Reading a nanobody interface on a Rad52/22 family protein

The surface this nanobody covers on its target, a Rad52/22 family double-strand break repair protein, is made of helices and neighbouring strands and loops, with aromatic side chains set among charged ones. Nothing here was made or assayed, so every structure and outcome is a prediction.

Target sequence: MAERKAKTDVPEKDNQEEKQEEKEVQQTLSDKIVNIRTLRANEIECRIGTINEKGCTLLLYKDARVDMRLLDEVFGPMNWKRDHEVVNGNLFCTISIYDEKKKEWVSKQDVGTESNTEKEKGQASDAFKRAGFNWGIGRELYSAPFIWVKLEPNEIFKSTSGKCSTYTKFSVSEIEYDENREVSKCIIVDNNGVIRYQFPIPKEKKSEKTQQNSSVFSGKQLKEAIDEVKVCKSRAEVNAVWKKYAAMQNNLEFKNEIQTMCKRFPK

Starting nanobody: EVQLVESGGGLVQAGGSLGLSCSASGLTSSALVMGWYRQAPGKQREFVARIFTDGDTRYADTVKGRFTISRDNAKNTVYLQMNSLKPEDTAVYYCSSSYLGAEPYWGQGTLVTVSS

Predicted structure:
């Protein structure tokens, strides 16, 4: 009888920070045992989704080898297992993990699909990753923001049918998560190391030294500010919007819109 | 071809309630994640709620305690119960359905207007 210290290999000992998961509530402690660590930047791959003449979307994903390495790291290679079984004509994968507290195996399963959009094709691989998802592996990727990357004309190639493509490759340089395991920071670079996407939107320095405001704003906030400028009906309203969005005063798009409206409402 | 169809939008008074639903067709398996996003006039689309295959949920801070997301895996349908509605909840609400390694599918959106 081998009493493994699977719990001592669980990253929860290294990743425990504080907070609610350390309370005396028994269910909270039990739930922490099943909380698998979040993915590292080098475990996440970028796939190009939709692409057109202006840019592309990016998807964050991982392959099944990341899932296996994570299970090995968190629980130990001797403390988890998987089985594949056909049930009513569908291939299922069951992932079983040893619960040290109960001294028993706990199982979770899911079904694989015949259609598959990853290079690691196969119903068995899909079933495994879906079963891992039921254990919590990689759920944080679905909290990632919408990722749109502008492409320059020289990065875009059109086929004779009009379909766009690019040779530009993207990778996750940094990723961070908040206390709810939601993506709180994401930096994506191209194959030259140039930053092509940032979440949250980076702070912009003001061009004038007299107005040093270290402000961070999103594209959503910028669009909101620009839309508010566009509906101004007087110079007084334009001036008010300018002051209201002081953090954006060094942003070229905002400045240009303000200037346009100032021309319409001279003072 | 995969289609997501939202329904249940409309005009409601502040403090009222409204239920949205979204059905996915053209797929034979459950989505890993289903969710709701919204876009107010002149603003970017923002996250509202998401729900995983096992019923685990996440909510934007602005809707916690007022909105409830649920799903029916057999019907590939996601629901959003919106209570204590405020004028700032006015937006086009979009449902989403995400599958492993694929771009999310999006509905066409349903307008919710909350009058004061």
């Amino acid at each position: 009888m081998a009493e493994r210290k699977a719990k001592t290999d669980v990253p929860e000992k290294d990743n425990q920070e504080e907070k609610q998961e350390e309370k005396e509530v028994q269910q909270t402690l039990s739930d922490k045992i099943v909380n698998i660590r979040t993915l590292r930047a080098n475990e996440i791959e970028c796939r190009i989704g939709t692409i057109n003449e202006k840019g592309c979307t990016l998807l964050l994903y991982k392959d099944a080898r990341v899932d296996m390495r994570l299970l090995d790291e968190v629980f130990g290679p001797m403390n988890w297992k998987r089985d594949h079984e056909v049930v009513n004509g569908n291939l299922f994968c069951t992932i079983s993990i040893y619960d040290e507290k109960k001294k028993e195996w706990v199982s979770k399963q899911d079904v694989g699909t015949e259609s598959n959009t990853e290079k690691e094709k196969g119903q068995a691989s899909d079933a495994f990753k879906r079963a891992g998802f039921n254990w919590g592996i990689g759920r944080e990727l679905y909290s990632a923001p919408f990722i749109w990357v502008k492409l320059e004309p020289n990065e875009i190639f059109k086929s004779t049918s009009g379909k766009c493509s690019t040779y530009t490759k993207f990778s996750v340089s940094e990723i961070e998560y908040d206390e709810n395991r939601e993506v709180s920071k994401c930096i994506i670079v191209d194959n030259n190391g140039v930053i092509r996407y940032q979440f949250p939107i980076p702070k912009e320095k003001k061009s004038e030294k007299t107005q040093q405001n270290s402000s961070v704003f999103s594209g959503k906030q910028l669009k909101e500010a620009i839309d508010e400028v566009k509906v101004c009906k007087s110079r007084a309203e334009v001036n008010a919007v300018w002051k209201k969005y002081a953090a954006m005063q060094n942003n070229l798009e905002f400045k240009n819109e303000i200037q346009t409206m100032c021309k319409r409402f001279p003072k | 071809e995969v289609q997501l169809v939202e329904s249940g939008g409309g005009l409601v008074q502040a403090g009222g309630s409204l239920g949205l639903s979204c059905s996915a067709s053209g797929l034979t398996s459950s989505a890993l994640v289903m969710g709701w996003y919204r876009q107010a006039p002149g603003k970017q689309r923002e996250f509202v709620a998401r729900i995983f295959t096992d019923g685990d949920t996440r909510y934007a801070d602005t809707v916690k305690g007022r909105f409830t997301i649920s799903r029916d895996n057999a019907k590939n349908t996601v629901y959003l119960q919106m209570n204590s509605l405020k004028p700032e909840d006015t937006a086009v609400y979009y449902c989403s359905s995400s599958y492993l390694g694929a771009e999310p599918y999006w509905g066409q959106g349903t307008l919710v207007t909350v009058s004061s």

Numbering is sequential along each chain, with no antibody scheme. Mutations are always in the binder, and each candidate is compared with the working design, the best so far.

1. Q: How do D54N and G101R fare together? Binder D54, in CDR2, forms a salt bridge with target R139, and the backbone of G101, in CDR3, hydrogen-bonds to target R47 and T117. A: The candidate ranks worse and is dropped. N54 only grazes R139, while R101 pairs with target D126. The pose shifts, costing binder T53 and E103 some contacts. The new charge pair probably cannot repay these losses, though neither mutation is tested alone.

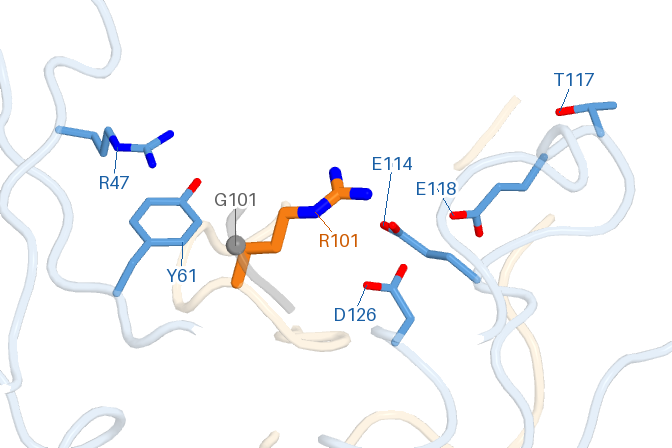
G101R near target R47, T117 and D126, with the old side chain gray, the new one orange and target residues blue. Throughout, dashed lines are the polar contacts of just the one model drawn; a bond that most other predictions lack is treated as absent in the text.

2. Q: What does S98M do? Binder S98, in CDR3, lies against target Y142. A: The ranking is about the same, so serine stays. Methionine also rests on Y142, and its extra length finds no new partner.

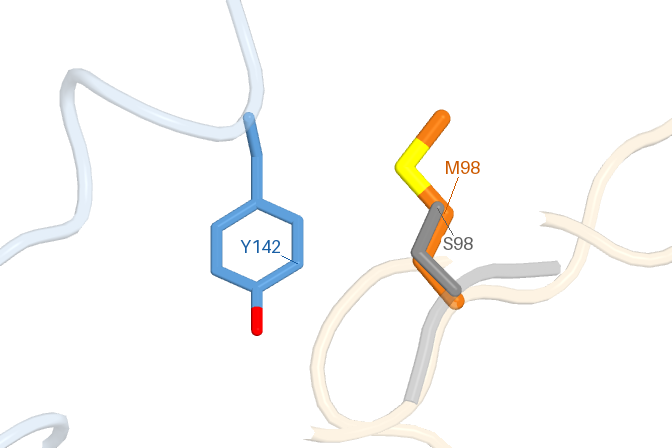
S98M beside target Y142.

3. Q: What follows from S30G with F52R? The backbone of binder S30, in CDR1, hydrogen-bonds to target R130, and F52, in CDR2, packs against target F133 and R139. A: This candidate ranks far worse and is discarded. It has no reliable modelled pose, so new contacts cannot be read. Arginine may disrupt the aromatic packing and repel R139, and glycine may loosen CDR1.

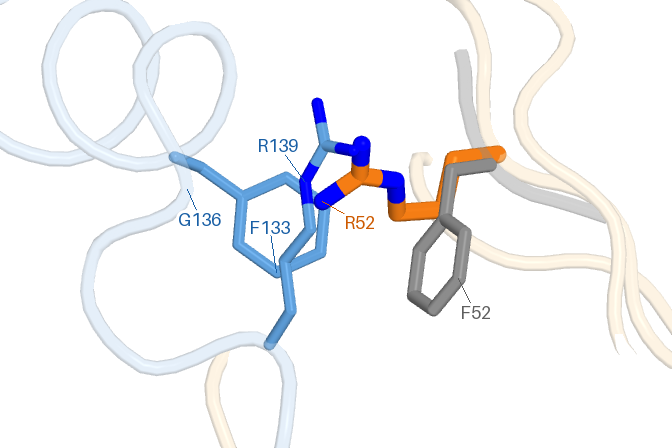
F52R, laid onto the earlier design's pose, with target F133, G136 and R139.

4. Q: Where do L32H and D56E lead? Binder L32, in CDR1, sits against target R130 and F133, while D56, in CDR2, pairs with target R139. A: The pair ranks far worse, leaving the working design unchanged. H32 keeps leucine's partners and adds hydrogen bonds to target D110 and Y142, and E56 retains the salt bridge. However, the pose moves, and binder S30, T53 and S98 lose contacts. That rearrangement may cost more than the new bonds supply.

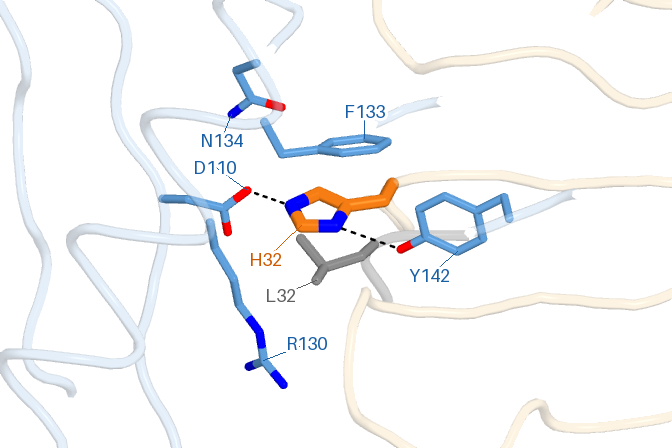
L32H among target D110, R130, F133 and Y142.

5. Q: What about P104Q? Binder P104, in CDR3, makes only glancing contact with target L59. A: It ranks better and becomes the working design. Q104 packs against L59, and the pose shifts. Binder framework residues Q44 and R45 reach target I201 and F146, respectively, and binder Y99 hydrogen-bonds to the backbone of target T113, although binder T53 and E103 give up contacts. Removing proline's constraint plausibly lets CDR3 settle differently.

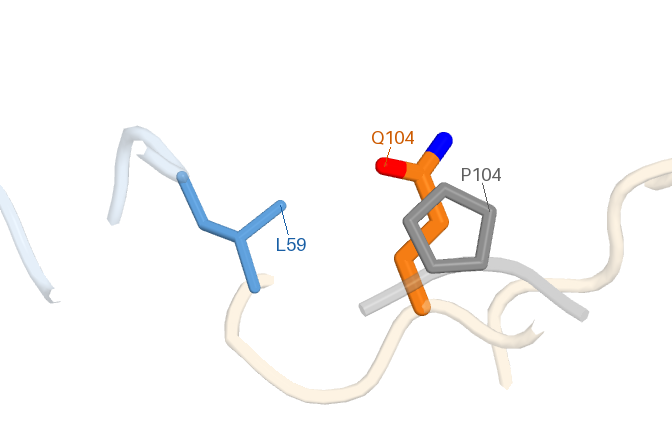
P104Q beside target L59.

6. Q: How does S30T do alongside Y99D? Binder S30 bonds through its backbone to target R130. Y99, in CDR3, packs against R130 and hydrogen-bonds to it and to the backbone of target V111 and T113. A: The candidate ranks worse and is set aside. T30 preserves the backbone bond. D99 forms a salt bridge with R130, but gives up tyrosine's contacts and sits near the like charge of target D126, making it the likelier cause.

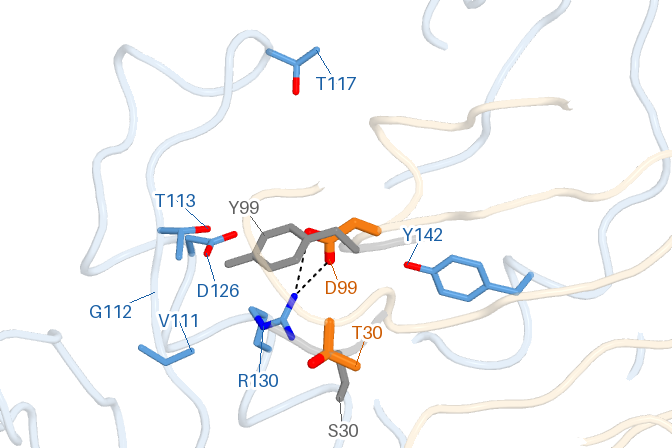
Y99D and S30T with target V111, T113, D126 and R130.

7. Q: What does S98M do in the shifted pose? Binder S98 still touches target Y142. A: Again the ranking hardly moves, and serine is retained. M98 keeps that contact, and binder L100 gains one with target R130, to no clear benefit.

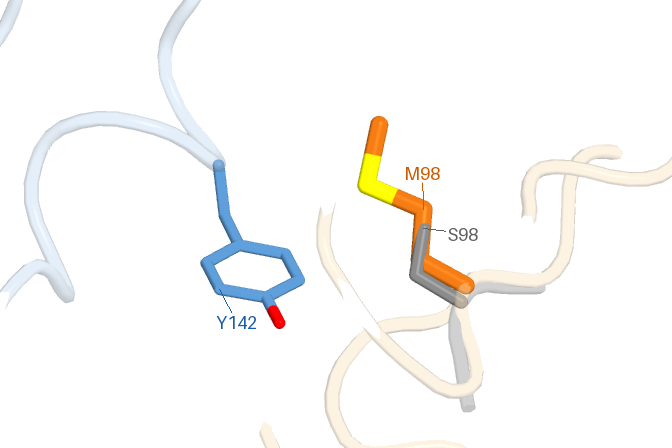
S98M against target Y142.

8. Q: What happens with L32M and S98E? Binder L32 contacts target R130 and F133, and S98 contacts target Y142. A: Together they rank worse and are not kept. M32 extends its packing to Y142, which E98 also touches. Despite some gains elsewhere, binder V33 leaves target F133, and binder Y99 loses hydrogen bonds to target T113 and R130. Disturbing these neighbours may explain the decline.

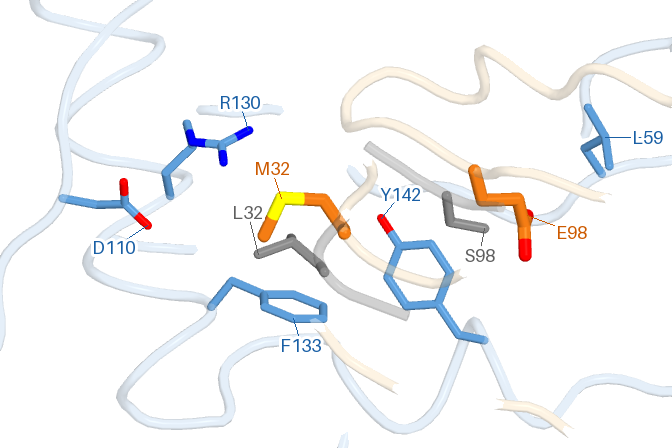
L32M and S98E near target R130, F133 and Y142.

9. Q: How does S98F combine with Y99D? Binder S98 rests on target Y142, and Y99 engages target V111, T113 and R130. A: The combination ranks far worse and is dropped. F98 packs against Y142, but binder G101 loses its backbone bond to that residue. D99 again pairs with R130 while lying near target D126. Both candidates carrying Y99D fall back, which casts suspicion on it, and the bulk of F98 may add to the cost.

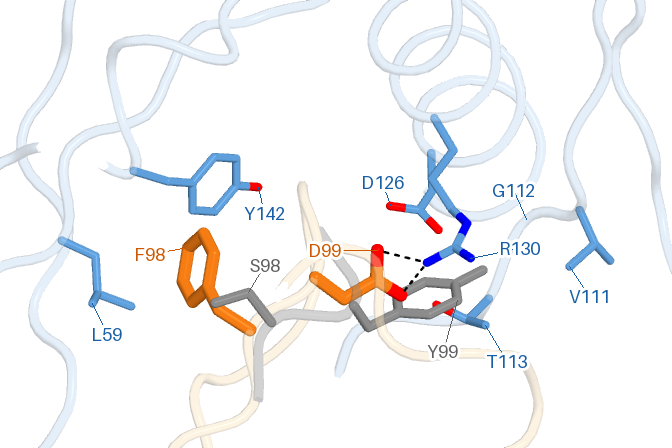
Y99D and S98F with target V111, T113, D126, R130 and Y142.

10. Q: What comes of L27E and Y105F? Binder L27, in CDR1, has no lasting target contact, and Y105, in CDR3, just brushes target N116. A: The result ranks worse, so the working design stands. E27 grazes target T113, and F105 has no consistent partner. Binder Y99 loses its bond to T113 and its packing on target R130. The effect may be indirect, since the mutated residues' own contacts explain little.

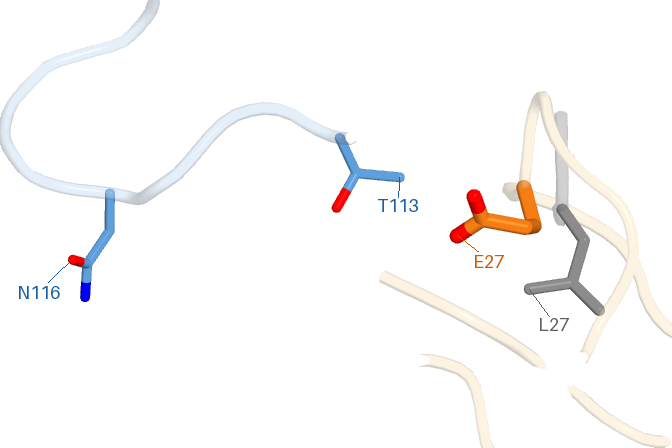
L27E near target T113 and N116.

11. Q: What is the effect of R58S with A102E? Binder R58, in CDR2, packs against target E182 and forms a salt bridge with it. A102, in CDR3, touches target R47 and Y61. A: This candidate ranks better, and both mutations carry forward. S58 hydrogen-bonds to E182. E102 keeps the Y61 contact, bonds through its backbone to R47 and forms a salt bridge with target K129, despite lying near target D126. The basic pair R47 and K129 plausibly suits a glutamate, though the mutations' shares cannot be separated.

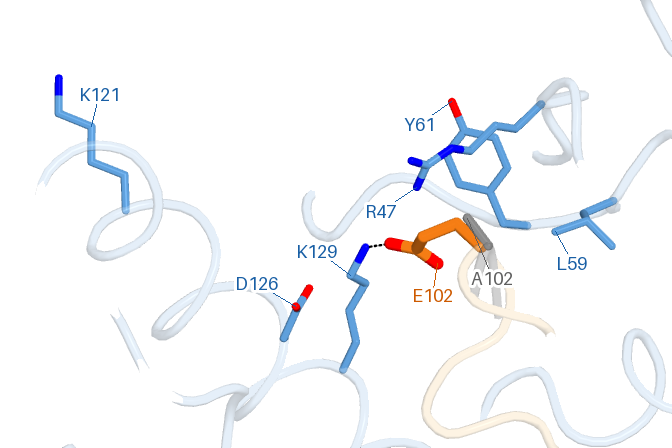
A102E among target R47, Y61, D126 and K129.

12. Q: How do S29R and G101P fare? Binder S29, in CDR1, hydrogen-bonds to target R130, and the backbone of G101 now bonds to target Y142. A: They rank better and join the working design. R29 packs against target S115 and pairs with target D126, while P101 nestles against target Y61, L141 and Y142. Binder Y99 gains a hydrogen bond to D126, and binder E102 no longer lies close to that acid. Charge pairing, hydrophobic packing and a stiffer loop could each contribute.

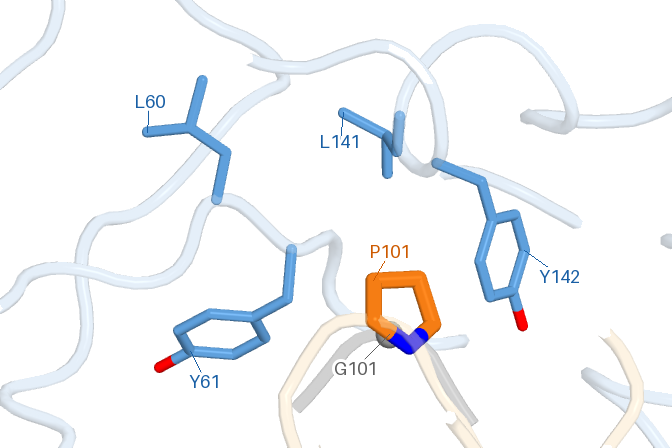
G101P with target L60, Y61, L141 and Y142.

13. Q: What does L32H do with S58M? Binder L32 now packs against target R130, F133 and Y142, and S58 hydrogen-bonds to target E182. A: The candidate ranks worse and is left behind. H32 bonds to target D110, but both it and binder F52 lose touch with F133. M58 packs against target S143 and E182 without the hydrogen bond, and binder R50 loses its salt bridge to E182. Weaker cover of F133 and poorer pairing of E182 are both plausible causes.

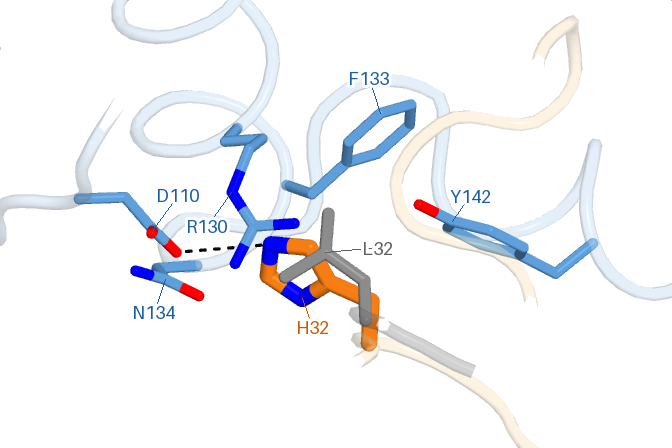
L32H with target D110, R130, F133 and Y142.

14. Q: What does E102M do? Binder E102 packs against target R47 and Y61, bonds through its backbone to R47 and pairs with target K129. A: It ranks far worse, and glutamate stays. M102 touches target L59 and Y61 but lets go of R47 and K129, while binder R29 and Y99 lose their polar links to target D126. This lone mutation suggests that, in this design, the glutamate supports a wider polar network.

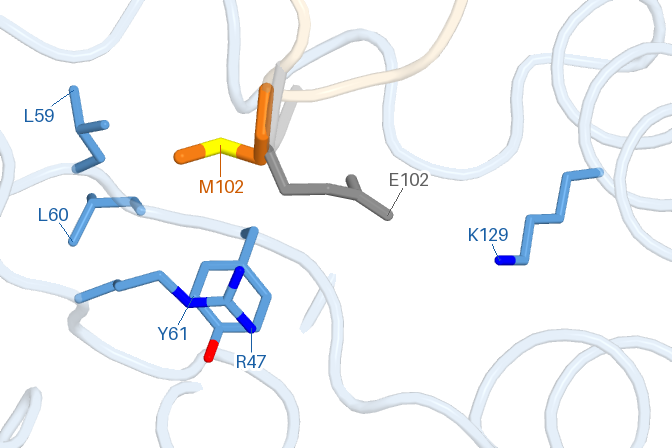
E102M among target R47, L59, Y61 and K129.

The best design overall is candidate 12, carrying S29R, R58S, G101P, A102E and P104Q. It ranks far better than the start, and its interface is predicted with confidence.

Final nanobody: EVQLVESGGGLVQAGGSLGLSCSASGLTRSALVMGWYRQAPGKQREFVARIFTDGDTSYADTVKGRFTISRDNAKNTVYLQMNSLKPEDTAVYYCSSSYLPEEQYWGQGTLVTVSS

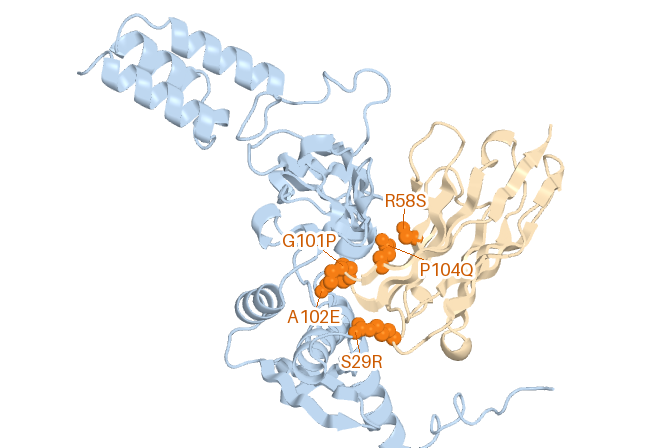
The whole final complex, with the target pale blue, the binder pale orange and side chains that differ from the start as orange spheres.

What does this target want? The predictions favor hydrophobic cover for target F133 and Y142, supplied by binder L32, V33 and F52, with P101 against target Y61, L141 and Y142. They favor a tyrosine at binder 99, packing and hydrogen-bonding around target T113, D126 and R130. At binder 104 they prefer glutamine to proline, in a pose where framework residues reach target F146 and I201.

Around this core, the favored design matches charges: binder E102 with target K129, binder D54 and D56 with target R139, binder R29 with target D126, and binder R50, assisted by S58, with target E182. Binder 98 accepts serine or methionine about equally.

The clearest thing to avoid is trading the glutamate at binder 102 for methionine. The predictions also discourage aspartate at 99, histidine at 32 and arginine at 52, although these appear only alongside other mutations. An added salt bridge or hydrogen bond is no guarantee of stronger predicted binding when existing contacts are lost with it.